Designing a small helical binder for a clostridial DUF2262 protein

The target, a DUF2262 domain-containing protein from Clostridium (possibly one domain of it): MESIIIEDNLMGKLQYKKENWNKIDPIKYYLNNEEKSIIIEIDIQNGEATEYELGIGGWEADDFDDDELDRHEEYKKQVKFMYKKYIELFSETIKLVRDIIIEDYNTFIQETSKEEVIRIIGEENYKCIANNKDKVFDLITLQKATIFNKRIRIIGECKWYINNEFGINLWKDDSYNIGNLDTIY

The starting binder, a 92-residue minibinder: MDREKARAVERILRRSEGSIGPVFVRVIREKLREGRMSVEEAGVLAILMRVLENNADREQAEELSAIKRALRDDAIDPEEARRRLLELLATL

The two are predicted to dock like this:
């Protein structure tokens, strides 16, 4: 099955997949000394379900008007703003992500017995991180970031979460949450 | 009748998965399969949740997550979930 590809002057080549646009080229990043890659998914929809899409659900509006088109264009402008802020300077975003992850690890070890921490992350990792906090990033892989108009959702793997699944939401003001998939979605 | 509508809703669920998450799409599919949610309810809920996921600020996102968990845990039914989602949508 061939894929639909468009070129955006800001975001580059995007491929349509699973109802969203994905940058064809992953972005490389460093949490520590190890180079990794993250997939960037971009939501350029209007962010509102149109009454047309809801025709099966009972919403009653049947046409687009000028206000709907304006909201769609405003949504896309905000998505591009988020892209510029968090993706064009991804190294700055990583600085925020590092701080969030370290704080979350500190909470994890404060709220969990040492015996249980060692069972979850292993004694070698526990000791290594105690000697060098940057070793916490050996337990982390960022896999995908999804760009919306008001936030960015980053998902990945983290050894102290169930099934190694975790994520971080970042809003425009750099407020955030972090947690398992129930927290993030 | 109960044919093409079901296919349309399945497309909506697939389209919404990136926004509302695979876990919660699975919750909707399970409730559909068990007859605890109608096809029409599933489509509406998926679209409302997608809109809210895409447009919520942090406090609104926390409320959305609470509604999703309540529905998953059967603390509310689909009609109550829809009502709360519409109330939340009005705050955007």
């Amino acid at each position: 099955m061939e894929s639909i590809i468009i070129e955006d002057n800001l975001m580059g080549k995007l491929q349509y997949k699973k109802e969203n646009w994905n940058k064809i080229d992953p972005i490389k990043y460093y949490l520590n000394n190890e180079e990794k890659s993250i997939i960037i998914e971009i939501d350029i929809q209007n962010g509102e379900a149109t009454e047309y899409e809801l025709g099966i659900g009972g919403w009653e509006a049947d046409d687009f008007d000028d206000d709907e088109l304006d909201r769609h264009e405003e949504y896309k402008k905000q998505v591009k703003f988020m892209y510029k802020k968090y993706i064009e300077l991804f190294s700055e975003t990583i600085k925020l992500v590092r701080d969030i992850i370290i704080e979350d690890y500190n909470t994890f070890i404060q709220e969990t017995s040492k015996e249980e921490v060692i069972r979850i992350i292993g004694e070698e990792n526990y000791k290594c991180i105690a000697n060098n906090k940057d070793k916490v990033f050996d337990l982390i892989t960022l896999q995908k970031a999804t760009i919306f108009n008001k936030r960015i959702r980053i998902i990945g793997e983290c050894k102290w979460y169930i099934n190694n699944e975790f994520g971080i939401n970042l809003w425009k003001d750099d407020s955030y949450n972090i947690g398992n998939l129930d927290t993030i979605y | 009748m109960d044919r093409e509508k079901a296919r349309a809703v399945e497309r909506i669920l697939r389209r919404s998965e990136g926004s509302i998450g695979p876990v919660f799409v699975r919750v909707i599919r399970e409730k559909l399969r068990e007859g605890r949610m109608s096809v029409e309810e599933a489509g509406v809920l998926a679209i409302l949740m997608r809109v809210l996921e895409n447009n919520a600020d942090r406090e609104q996102a926390e409320e959305l997550s609470a509604i999703k968990r309540a529905l998953r845990d059967d603390a509310i039914d689909p009609e109550e979930a829809r009502r709360r989602l519409l109330e939340l949508l009005a705050t955007l």

The target site has an acidic side, with E19, E41, D43, E48 and E51, and a basic patch of K150, R151 and R153. The aromatic residues F148, W171 and Y185 offer nonpolar surface, and D182 lies near the end of the chain. The binder meets this site chiefly with helices 1, 3 and 4. Every structure and outcome described here is computed, not measured.

The first design, G18S/A56S, is a better predicted binder than the starting sequence. In binder helix 1, G18 offers only a backbone hydrogen bond to target R153. Serine keeps this bond and adds hydrogen bonds to target N20 and E41. In the loop before helix 4, S56 loses the backbone bond that alanine makes to target W171 and only grazes the surface. The contacts point to S18 as the useful change, although neither mutation is tested alone. Both are carried forward.

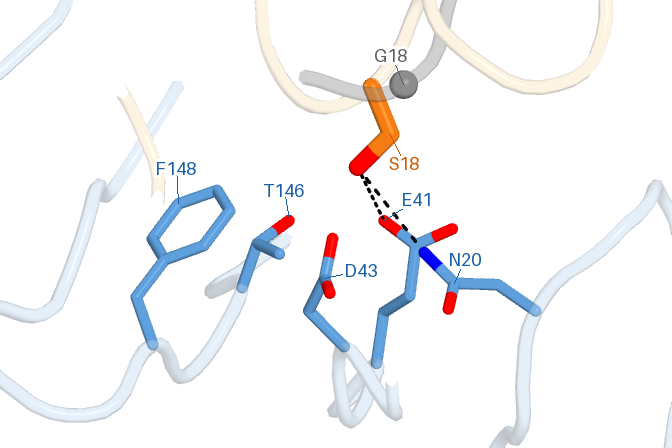
G18S beside target N20, E41 and D43, with the old side chain in gray, the new one in orange and target residues in blue. These views use one predicted model apiece and draw its polar contacts as dashes; the text counts only contacts that most of the models share.

S19W/I47N is disfavored by the calculation. In helix 1, tryptophan trades the backbone bond from S19 to target R153 for contacts with D43 and F148. In helix 3, I47 rests against target E53, whereas asparagine finds no lasting partner. The binder moves, and its N54 and N55 lose their hydrogen bonds to target D43 and N149. Either the added bulk or the lost nonpolar contact could be responsible.

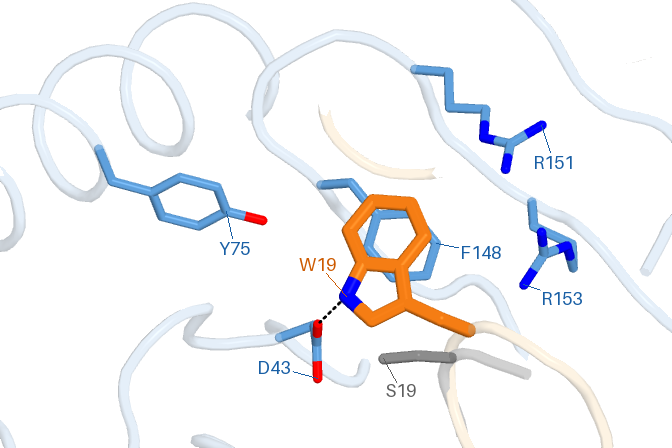
S19W with target D43, F148 and R153.

With E53L/R58L, the design is expected to be a stronger binder. In helix 3, L53 gives up the salt bridges of glutamate to target R151 and R153, but keeps the backbone bond to R151 and lies against that residue and F148. In helix 4, arginine touches target W171 and bonds to the backbone of Y176, while L58 nestles among W171, S175, Y176 and N177. The binder resettles, and its R15 gains a salt bridge to target E51. Burying nonpolar surface plausibly outweighs the lost polar bonds. Both leucines join the best design so far.

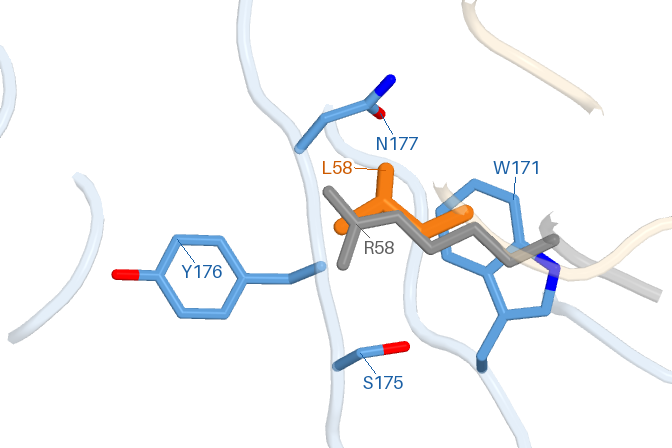
R58L with target W171, S175, Y176 and N177.

R15A/L58E gives a much poorer predicted binder. R15, in helix 1, forms salt bridges with target E19, E48 and E51, while alanine merely brushes E19. E58 still touches target W171 and bonds to S175, but no longer covers Y176 and N177. Two separate parts of the interface are thinned at once, so the loss cannot be divided between them.

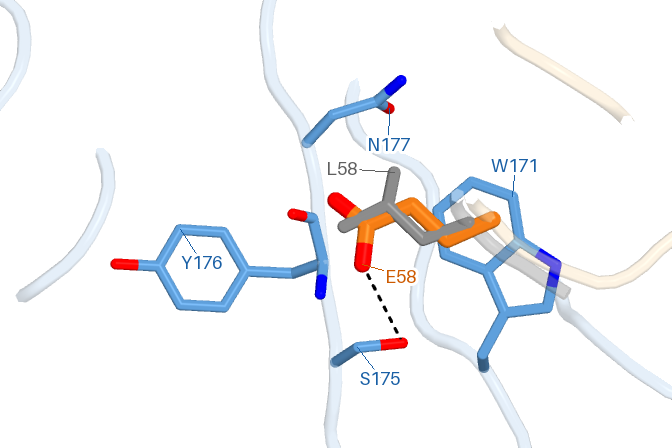
L58E with target W171, S175, Y176 and N177.

The calculation strongly disfavors L53D/A61E. Both new carboxylates form salt bridges with target R151 and R153, and E61, in helix 4, keeps the contact that alanine has with W171. However, D53 gives up the nonpolar contacts of leucine with F148 and R151. Charged groups must shed water to enter an interface, and two acids crowded around the same arginines may not repay that cost.

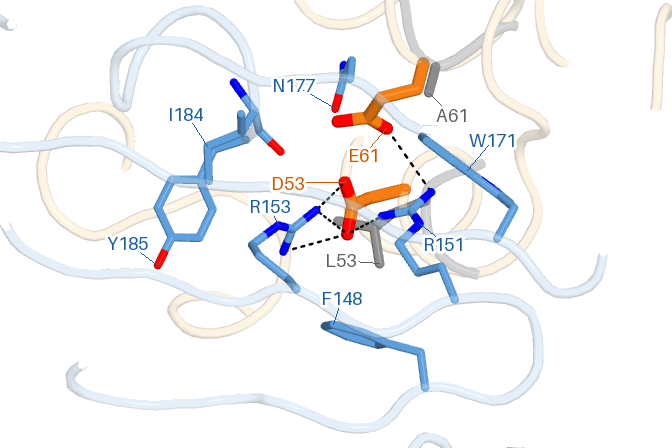
L53D/A61E with target F148, R151, R153 and W171.

R72K leaves predicted binding about the same. In helix 4, lysine preserves the salt bridge of arginine to target D182, which suggests that either positive side chain serves. The best design so far retains R72.

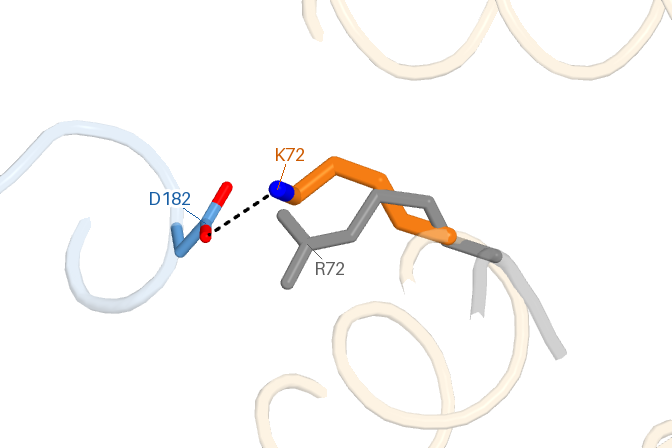
R72K with target D182.

L58Y is expected to make a much weaker binder. Tyrosine touches target W171 and S175 but lacks the contacts of leucine with Y176 and N177. Far away, binder R15 loses its salt bridges to E48 and E51, and new contacts from helix 3 evidently do not compensate. The rigid ring probably fits this spot poorly and alters how the whole binder sits.

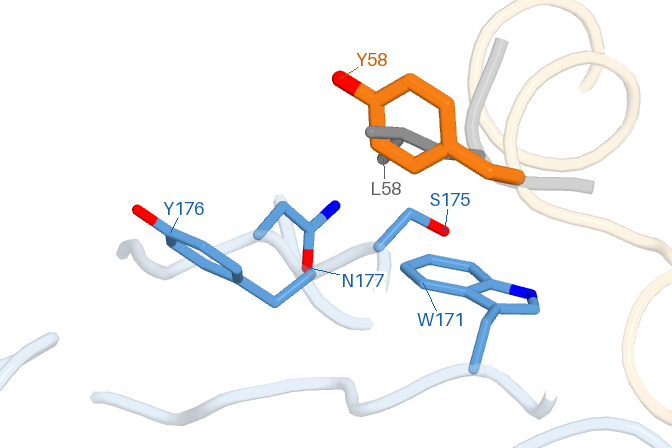
L58Y with target W171, S175, Y176 and N177.

S18H/L58D is heavily disfavored by the calculation. It replaces the small serine that bonds to target N20 with a ring, and the leucine beside W171 with a short acid. The binder cannot be placed reliably on the target, so there are no new contacts to interpret and neither mutation can be singled out.

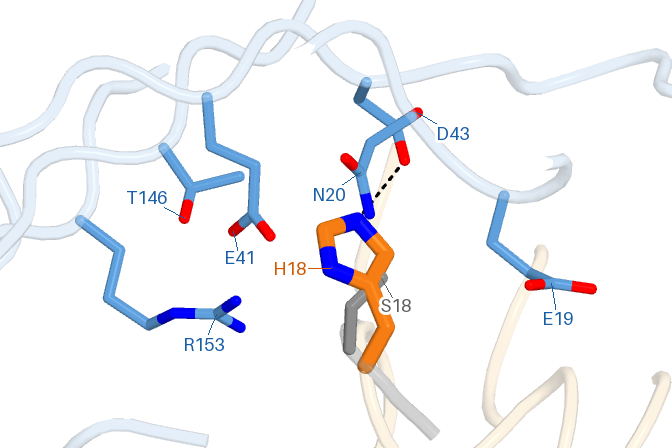
S18H with target N20, E41, D43 and R153.

The single mutation N55S yields a poorer predicted binder. At the end of helix 3, N55 has only a glancing contact with target K150, whereas serine makes a backbone hydrogen bond to it. The contacts do not explain this outcome.

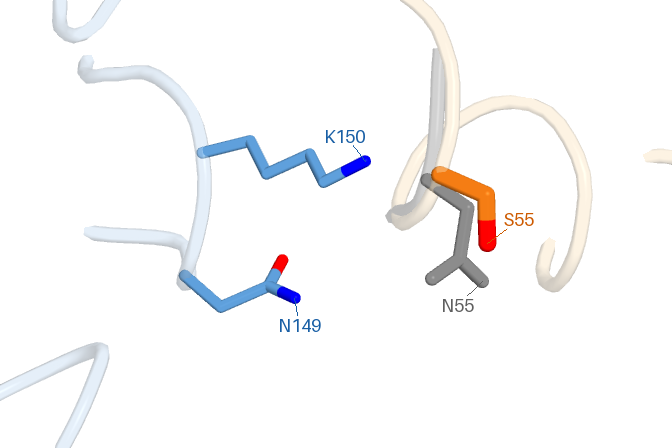
N55S with target N149 and K150.

N55Q/A61D is expected to be a far weaker binder. It lengthens the amide near target K150 and puts a charge where alanine meets W171. No dependable arrangement of the complex emerges. An acid at position 61 is shared with the disfavored L53D/A61E design, which casts suspicion on it without isolating its effect.

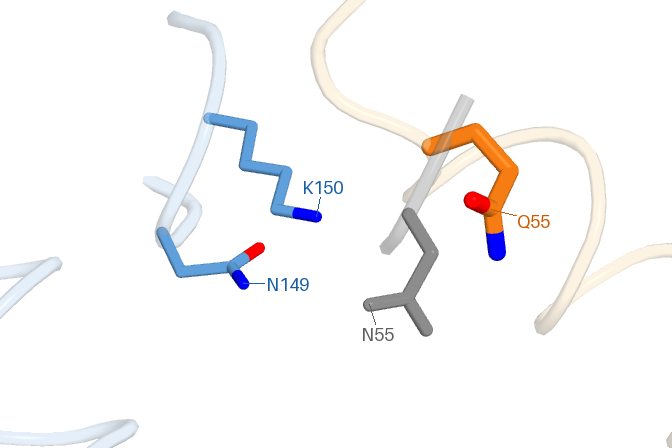
N55Q with target N149 and K150.

G21L/N54E is a much poorer predicted binder. G21, in the turn after helix 1, lies lightly against target Y185, and leucine makes no persistent contact. In helix 3, E54 exchanges the backbone bond of asparagine to target N149 for a bond to Q45, bringing its negative charge near D43. Binder S18 also loses its bonds to N20 and R153. Charge repulsion and the loss of a flexible glycine are both plausible causes.

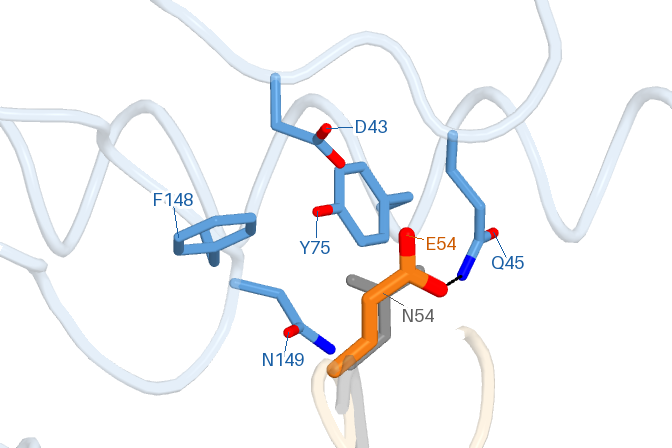
N54E with target D43, Q45 and N149.

For N55L/L58F, the calculation is again strongly unfavorable. L55 makes a backbone bond to target K150, as serine does. F58 resembles tyrosine, touching W171 and S175 while missing Y176 and N177, and binder S65 loses its bond to the backbone of target T183. The result fits a poor match for aromatic rings at position 58, though the mutation at 55 may contribute.

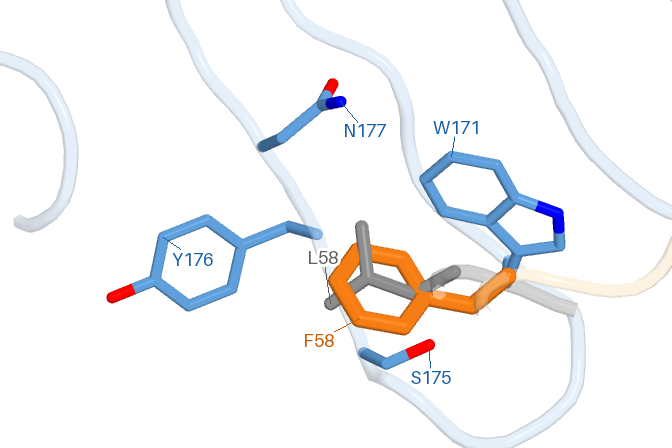
L58F with target W171, S175, Y176 and N177.

R72Y is expected to be a weaker binder. The salt bridge to target D182 disappears, and tyrosine scarcely reaches that residue. Several contacts around binder positions 53 to 56 are also lost. Since lysine is tolerated here, positive charge seems to be what matters.

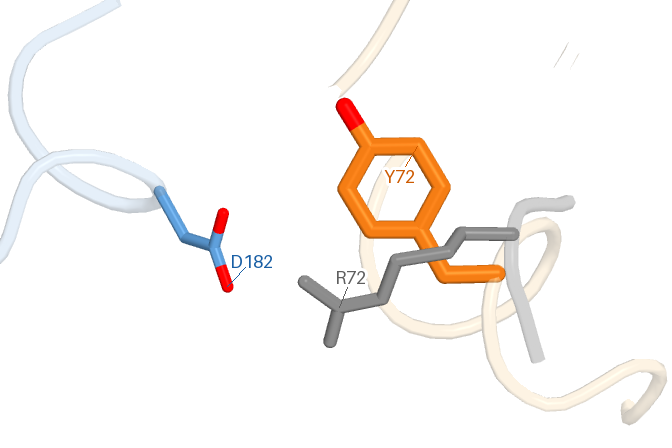
R72Y with target D182.

The calculation disfavors R15E/I20V. E15 makes a backbone bond to target E19, but sets one acid beside another and forfeits the salt bridges to E19, E48 and E51. At position 20 in helix 1, valine, like isoleucine, only skims target Y185. The charge reversal is the likelier cause, although it is not tested alone.

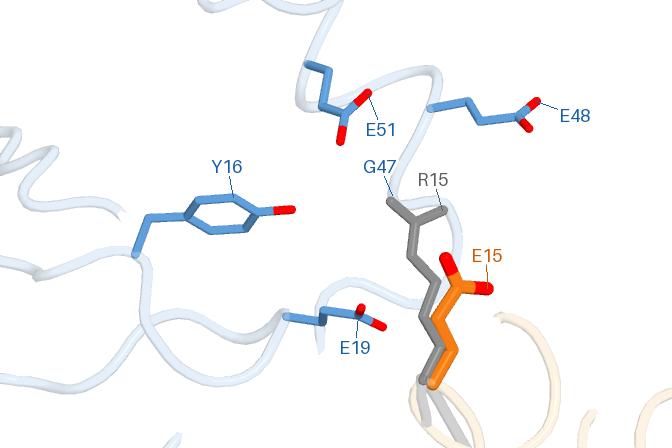
R15E with target E19, G47, E48 and E51.

L58I makes a poorer predicted binder. Isoleucine keeps the contacts with target W171, S175 and Y176 but misses N177. Because the two side chains are isomers, the difference probably lies in shape, with isoleucine branching closer to the backbone and being less suited to a helix.

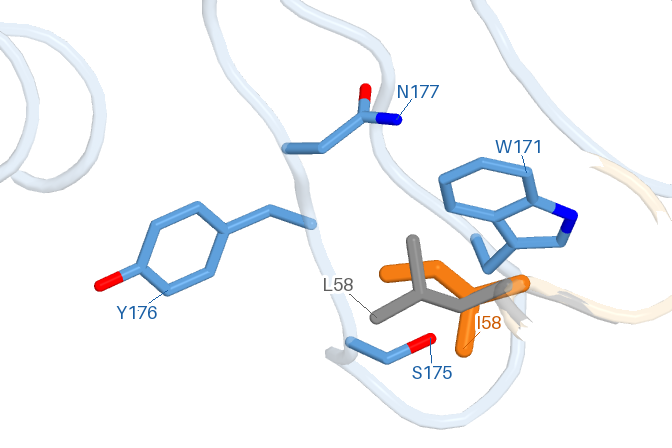
L58I with target W171, S175, Y176 and N177.

S19V is neither favored nor disfavored by the calculation. Like serine, valine touches target F148 and makes the backbone bond to R153, so the hydroxyl appears dispensable. Elsewhere, binder S18 gains a bond to D43, while L53 and S56 lose contacts with F148 and R151, respectively. The mutation is not kept.

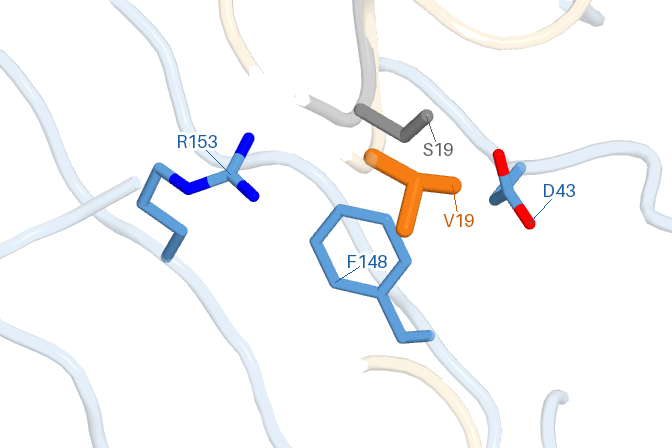
S19V with target D43, F148 and R153.

S19A is expected to be a stronger binder. Alanine retains the same contacts with target F148 and R153, while binder S18 regains its bond to E41 and R69 gains one to the backbone of D182. A small, helix-favoring side chain may let helix 1 sit closely, an advantage that the larger, branched valine would lack. The mutation is kept.

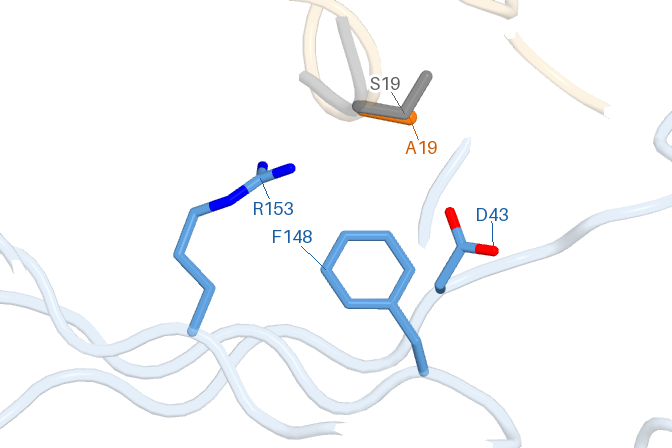
S19A with target D43, F148 and R153.

This last design is the best overall. It carries G18S/S19A/E53L/A56S/R58L and is a far better predicted binder than the start, with a confidently modelled interface.

The final sequence: MDREKARAVERILRRSESAIGPVFVRVIREKLREGRMSVEEAGVLAILMRVLLNNSDLEQAEELSAIKRALRDDAIDPEEARRRLLELLATL

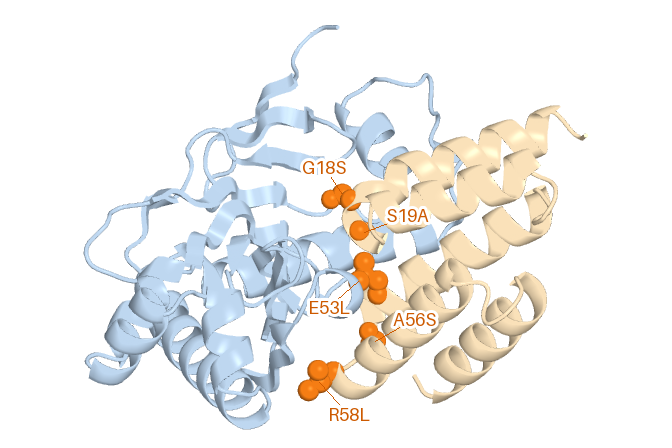
The final complex, with the target in pale blue, the binder in pale orange and side chains that differ from the start as orange spheres.

For this target, the predictions favor a nonpolar middle flanked by positive charges. Binder position 58 has the clearest preference, for leucine against target W171, Y176 and N177. Isoleucine does worse and tyrosine much worse, and designs with phenylalanine or an acid there also fare badly. On evidence from paired mutations, the predictions also favor leucine at 53 against target F148 and R151, and alanine at 61 against W171.

In helix 1, the favored residues near target R153 are small, with serine at 18 bonding to N20 and E41 and alanine at 19 beside F148. On the flanks, the predictions favor arginine at 15, facing target E19, E48 and E51, and arginine or lysine at 72, facing D182. They also support leaving binder G21, N54 and N55 in place. The features to avoid, all found in disfavored designs, are rings at 18, 19, 58 and 72, acids at 15 and 54 that face the target's own acids, and acids at 53 and 61, even when these form salt bridges.